Client: My target is an outer membrane efflux protein from Treponema putidum, possibly just one domain of it. The site is a long helical stretch where leucines and isoleucines alternate with polar side chains.

The target sequence is: MLLLQAIQIRNNLKMLDEQIKNANSKIEALKLRNLEAESMYSSGYISEVECSLQKLELQEAELAYTSLRLSKIIYYLQFYNKKQL

My starting minibinder, 83 residues long, is: MKEKKKEKKEKKKKKKKKKKIVKEAYKEQKEFSKFAKDFEKFAGELIKNGPSEEVVEEAKKFKKIFKNYGEKFEDLIKKLKKI

Modelled complex:
Amino acid sequence: MLLLQAIQIRNNLKMLDEQIKNANSKIEALKLRNLEAESMYSSGYISEVECSLQKLELQEAELAYTSLRLSKIIYYLQFYNKKQL
Amino acid sequence: MKEKKKEKKEKKKKKKKKKKIVKEAYKEQKEFSKFAKDFEKFAGELIKNGPSEEVVEEAKKFKKIFKNYGEKFEDLIKKLKKI
């Protein structure tokens, strides 16, 4: 039982780390798209709505990244509580 | 002629609605930025000071707040795509 739990914990943490890495890569790509969108808006090529949509997509990706980091923290904290019990 | 006047009025209404939704999006982005700074401080304090029961409770509060922002951003995106 404890060995199986340890293997599952390790696998879950590895999965979270991969998701965090992928989310960070998505943020970097969206940052570049946002810089382009801001330039195009200033030059009159796109609307304020289109620019705002790009900003919201970046914000959504930043939230997803931050949420994954929080999930990893919460996962670690579960074992801190069990150890103290 | 009447149809053309009605079309102008509806275009003006749509422009006002678009501006309102964009303003709301901007406000939520600014509030999330402040909240993200609070989260980074929380994460930094956890690394520095280690876990505690207060940290566990604070993490649960952050989880709820993150869920609320996720729903808000998704709703705003849907609204902007409709117009």
């Amino acid at each position: 039982m404890l060995l199986l739990q340890a293997i599952q914990i390790r696998n879950n943490l590895k999965m979270l780390d991969e998701q965090i890495k992928n989310a960070n890569s998505k943020i970097e790509a969206l940052k570049l798209r946002n810089l382009e969108a801001e330039s195009m808006y200033s030059s009159g090529y796109i609307s304020e709505v289109e620019c705002s949509l790009q900003k919201l997509e970046l914000q959504e990706a930043e939230l997803a990244y931050t949420s994954l980091r929080l999930s990893k923290i919460i996962y670690y904290l579960q074992f801190y509580n069990k150890k103290q019990l | 002629m009447k149809e053309k006047k009605k079309e102008k009025k509806e275009k003006k209404k749509k422009k006002k609605k678009k501006k309102k939704i964009v303003k709301e999006a901007y406000k939520e982005q600014k509030e999330f930025s402040k909240f993200a700074k609070d989260f980074e401080k929380f994460a930094g304090e956890l690394i520095k000071n280690g876990p505690s029961e207060e940290v566990v409770e604070e993490a649960k509060k952050f989880k709820k707040i993150f869920k609320n922002y996720g729903e808000k951003f998704e709703d705003l995106i849907k609204k902007l795509k409709k117009i």

Consultant: It lays two helices along that stretch. All structures and outcomes here are computed, with no experiment behind them.

Client: What happens with K18I and K81R together?

Consultant: Binder Lys18 rests on target Val49, and binder Lys81 on target Leu53. The modelled interface improves, so this mutant becomes the baseline. Both new residues keep those partners, while small contacts nearby rearrange. Isoleucine may suit the nonpolar valine better, but neither substitution can be credited alone.

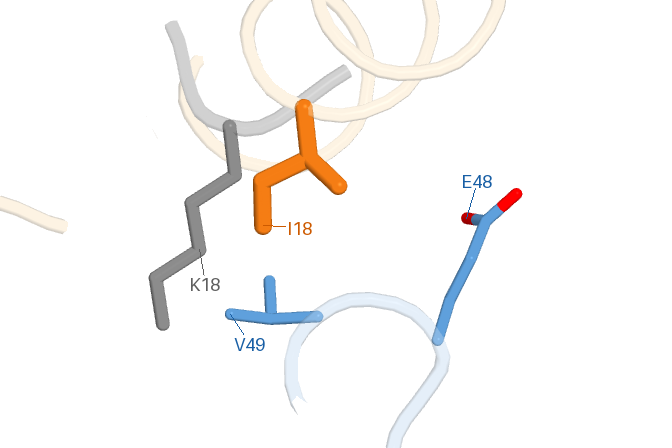
K18I beside target Glu48 and Val49, with the old side chain gray, the new one orange and target residues blue. Only one of the repeated predictions is pictured each time, with dashes for its possible hydrogen bonds; the text counts only contacts that most of the models share.

Client: What about I77L?

Consultant: Binder Ile77, in the second helix, packs against target Leu53, Leu56 and Glu60. The substitution is expected to reduce affinity sharply, and no reliable pose emerges. Leucine is equally large but branches differently, so shape probably matters here.

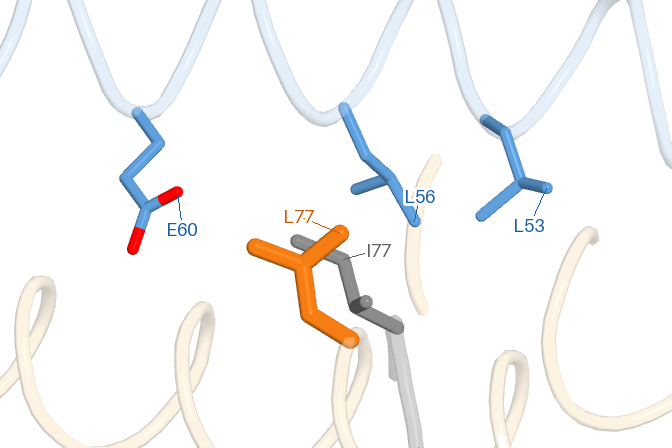
I77L with target Leu53, Leu56 and Glu60.

Client: And K19R with E40L?

Consultant: Both original residues form salt bridges from the first helix, Lys19 to target Glu48 and Glu40 to target Arg69. The modelled interface deteriorates severely, leaving the binder's placement uncertain. Arginine keeps its position's charge whereas leucine cannot form a salt bridge, though either change could be responsible.

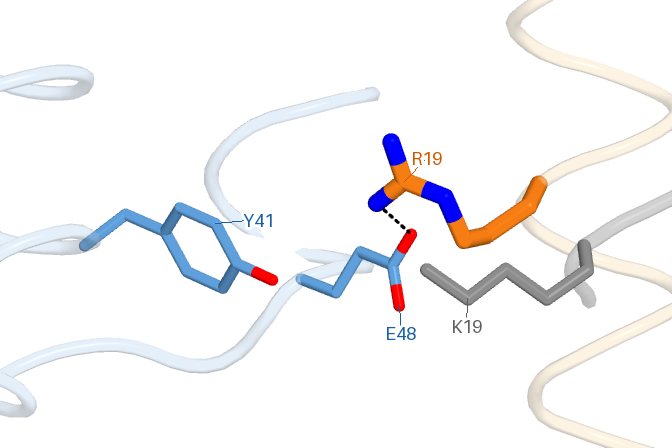
K19R with target Tyr41 and Glu48.

Client: How does K60L fare?

Consultant: Binder Lys60, in the second helix, has no consistent target partner. The substitution is expected to enhance affinity and joins K18I and K81R in the baseline. Leucine finds no consistent partner either, so contacts don't explain the gain.

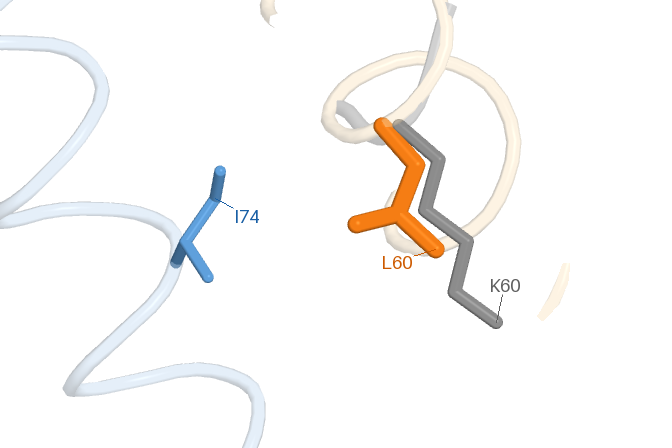
K60L with target Ile74.

Client: Suppose E74L accompanies I77L?

Consultant: Binder Glu74 only grazes target Glu60, which binder Ile77 contacts along with target Leu53 and Leu56. The modelled interface deteriorates greatly, with no dependable pose. Removing an acid near another acid apparently cannot offset the change at position 77.

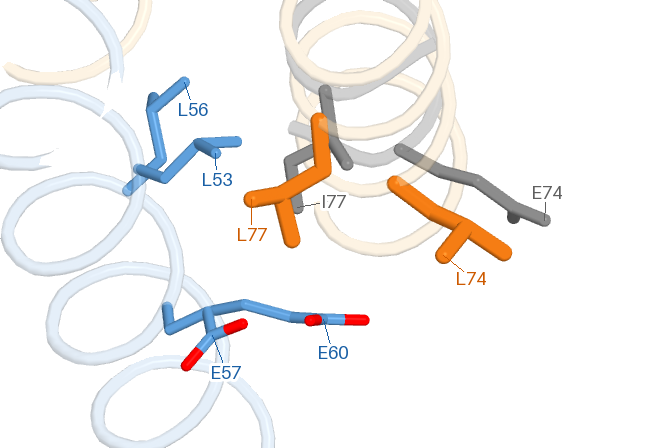
I77L and E74L with target Leu53, Leu56, Glu57 and Glu60.

Client: And Y26F with I77L?

Consultant: Binder Tyr26, in the first helix, lacks a lasting contact, while Ile77 sits against target Leu53, Leu56 and Glu60. This pair is expected to reduce affinity substantially. The new Phe26 reaches target Lys55, but binder Leu77 misses target Leu53, consistent with isoleucine fitting better.

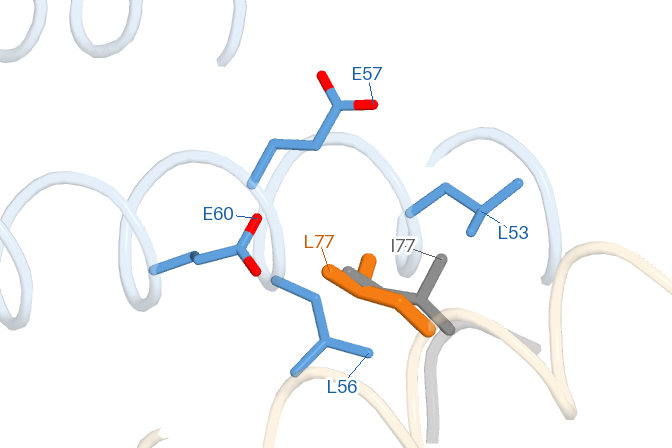
I77L amid target Leu53, Leu56, Glu57 and Glu60.

Client: What do I18K and Q29N do?

Consultant: Binder Ile18 touches target Val49. Binder Gln29, also in the first helix, hydrogen-bonds to the target's Lys55 backbone and lies against its Leu56 and Gln59. The modelled interface deteriorates markedly. The restored lysine still touches Val49, but asparagine retains only Gln59. It may be too short for the backbone bond, although the reversion could contribute.

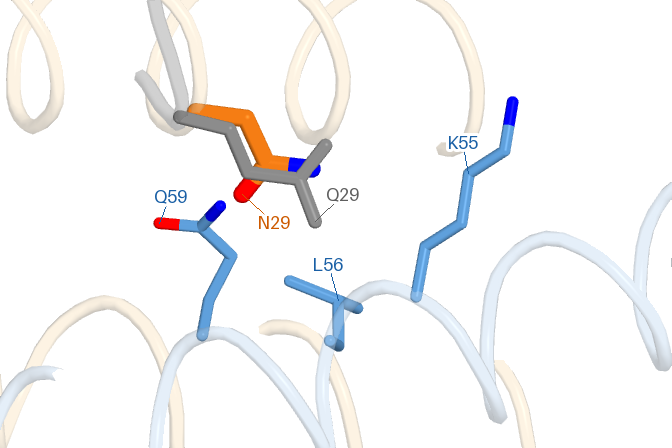
Q29N with target Lys55, Leu56 and Gln59.

Client: How about Q29L with A59L?

Consultant: Binder Gln29 makes that backbone bond, and Ala59 in the second helix just brushes target Leu70, Ile74 and Leu77. A large reduction in affinity is expected, and the pose is unresolved. A leucine side chain cannot make the hydrogen bond, and at position 59 it might crowd the target.

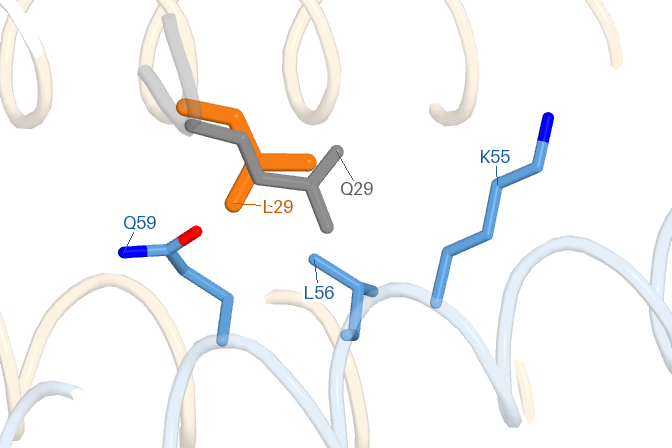
Q29L with target Lys55, Leu56 and Gln59.

Client: And Q29N with V56I?

Consultant: Binder Gln29 spans target Lys55, Leu56 and Gln59, while binder Val56 meets target Leu77. Here the modelled interface deteriorates sharply. Isoleucine keeps the valine's partner, and asparagine hydrogen-bonds to Gln59 but loses the other two. That again suggests glutamine's reach matters, though no mutant isolates it.

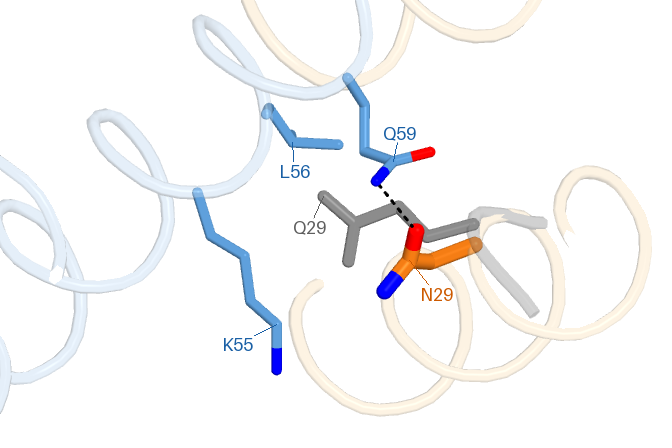
Q29N beside target Lys55, Leu56 and Gln59.

Client: What follows from K63F and E74L?

Consultant: Binder Lys63 leans on target Ile74, and binder Glu74 skims target Glu60. Together the substitutions are expected to reduce affinity greatly. Phenylalanine contacts target Leu70, Ser71 and Ile74, and leucine contacts target Glu60 and Leu63. However, the binder shifts, and its Phe39 loses target Thr66 and Arg69. The local gains may cost it the wider fit.

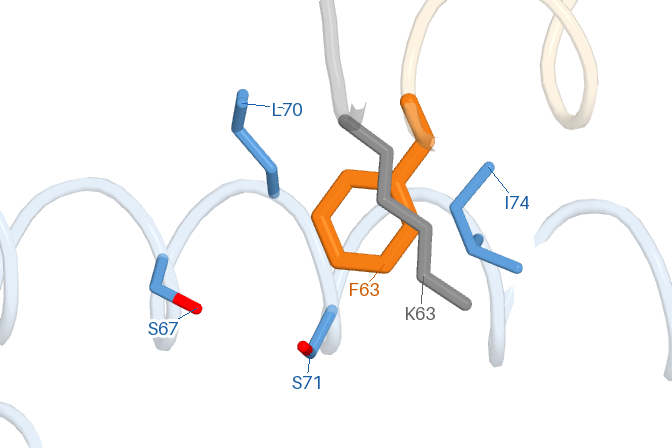
K63F with target Ser67, Leu70, Ser71 and Ile74.

Client: What about E40D with I77L?

Consultant: Binder Glu40 pairs with target Arg69, and binder Ile77 covers target Leu53, Leu56 and Glu60. The modelled interface deteriorates badly. Aspartate preserves the salt bridge, but binder Leu77 and Arg81 both lack contact with Leu53. Since I77L is damaging alone, it is the likelier cause.

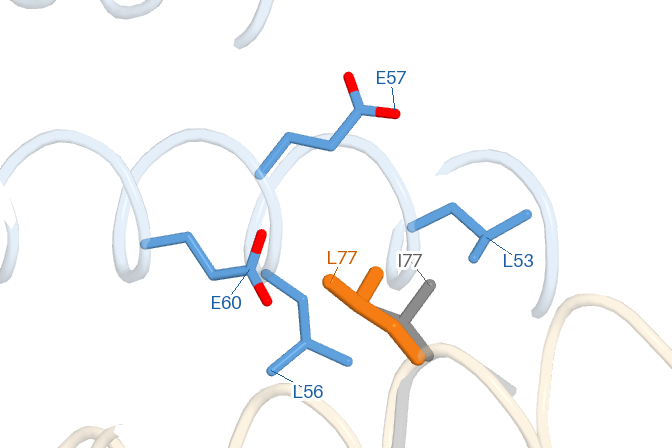
I77L beside target Leu53, Leu56, Glu57 and Glu60.

Client: And P51V by itself?

Consultant: Pro51, in the loop between the binder's helices, rests against target Tyr80. Valine there is expected to reduce affinity steeply, and no trustworthy pose results. Proline's ring may both fit the aromatic side chain and hold the turn in shape.

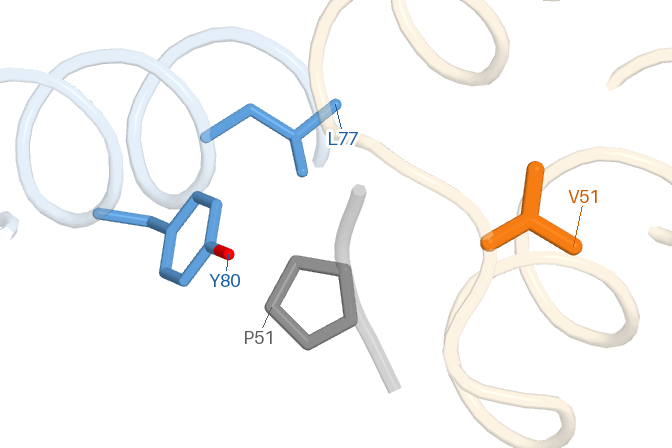
P51V laid onto the baseline pose, with target Leu77 and Tyr80.

Client: What if Y26F accompanies P51V?

Consultant: Binder Tyr26 has no regular partner, while Pro51 has target Tyr80. Again the modelled interface deteriorates severely, without a clear placement. Removing the hydroxyl at position 26 apparently does not compensate for losing proline.

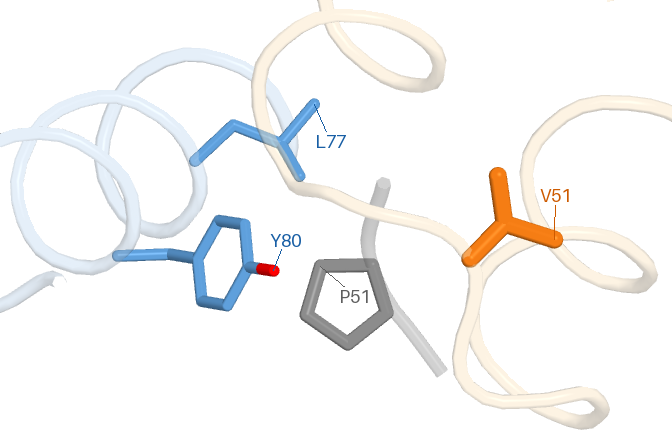
P51V overlaid on the baseline pose, beside target Leu77 and Tyr80.

Client: How do F39L and V56T fare?

Consultant: Phe39, in the binder's first helix, spans target Thr66, Arg69, Leu70 and Ile73, and binder Val56 touches target Leu77. This mutant is expected to reduce affinity considerably. Leucine keeps only Leu70, while threonine trades Leu77 for a hydrogen bond to target Asn81. Lost nonpolar packing at either position could outweigh that bond.

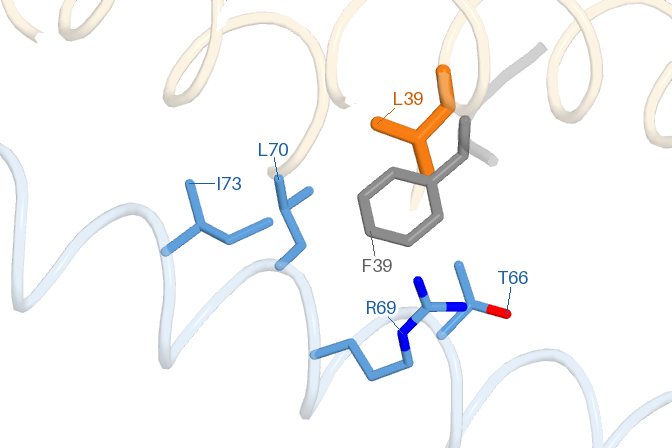
F39L with target Thr66, Arg69, Leu70 and Ile73.

Client: And F39V with P51V?

Consultant: Binder Phe39 covers that same patch, and Pro51 meets target Tyr80. The modelled interface deteriorates drastically, and the binder has no convincing pose. Valine is probably too small to replace the aromatic ring, but P51V alone could account for the result.

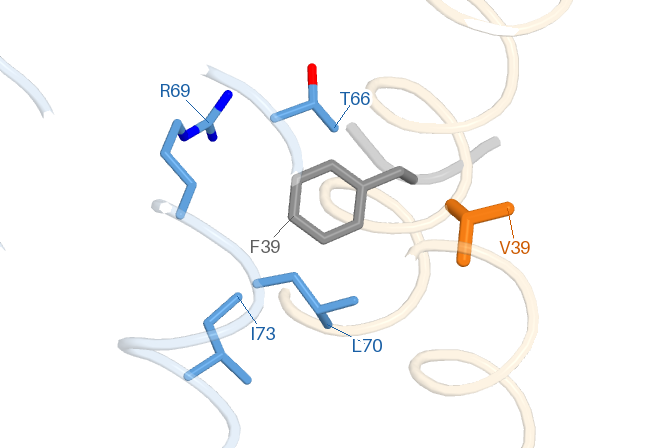
F39V laid onto the baseline pose, with target Thr66, Arg69, Leu70 and Ile73.

Client: What about L60F with R81I?

Consultant: Binder Leu60 has no stable contact, and Arg81 lies against target Leu53. The pair is expected to reduce affinity strongly. Phenylalanine reaches target Ile74 and the new isoleucine keeps Leu53, but binder Ile77 loses Leu53. That disturbance may matter, though the substitutions' effects cannot be separated.

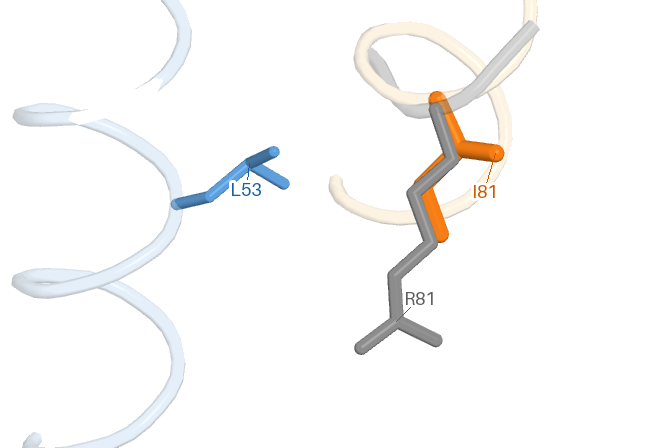
R81I with target Leu53.

Client: Which design comes out best overall?

Consultant: The one carrying K18I, K60L and K81R. Its modelled interface is confidently predicted and improves greatly on the start.

Its sequence is: MKEKKKEKKEKKKKKKKIKKIVKEAYKEQKEFSKFAKDFEKFAGELIKNGPSEEVVEEALKFKKIFKNYGEKFEDLIKKLRKI

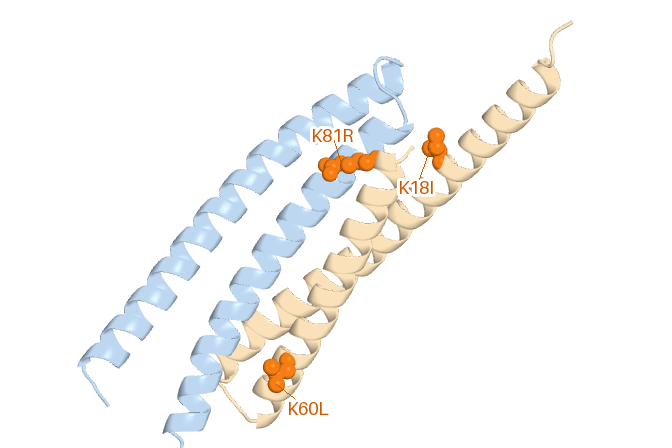
The final complex, with the target pale blue, the binder pale orange and side chains that differ from the start as orange spheres.

Client: So what does this target want from a binder?

Consultant: The predictions favor closely fitted nonpolar packing along the helical site. Single substitutions give the clearest support for binder Ile77 against target Leu53 and Leu56, and binder Pro51 against target Tyr80. They also favor leucine over lysine at binder position 60, for reasons the contacts leave open.

Paired substitutions suggest, less firmly, keeping the binder's broad Phe39 ring, its long hydrogen-bonding Gln29, nonpolar Val56, Ile18 with Arg81, and the salt bridges from Lys19 and Glu40. Binder Phe62, Phe66 and Phe73 cover the patch around target Leu63 and Leu70, though no mutant tests them.

The predictions argue against changing the branching at position 77, replacing the loop proline and, more tentatively, shortening side chains that span several target residues. Bulk that adds local contacts while disturbing the existing fit also looks best avoided.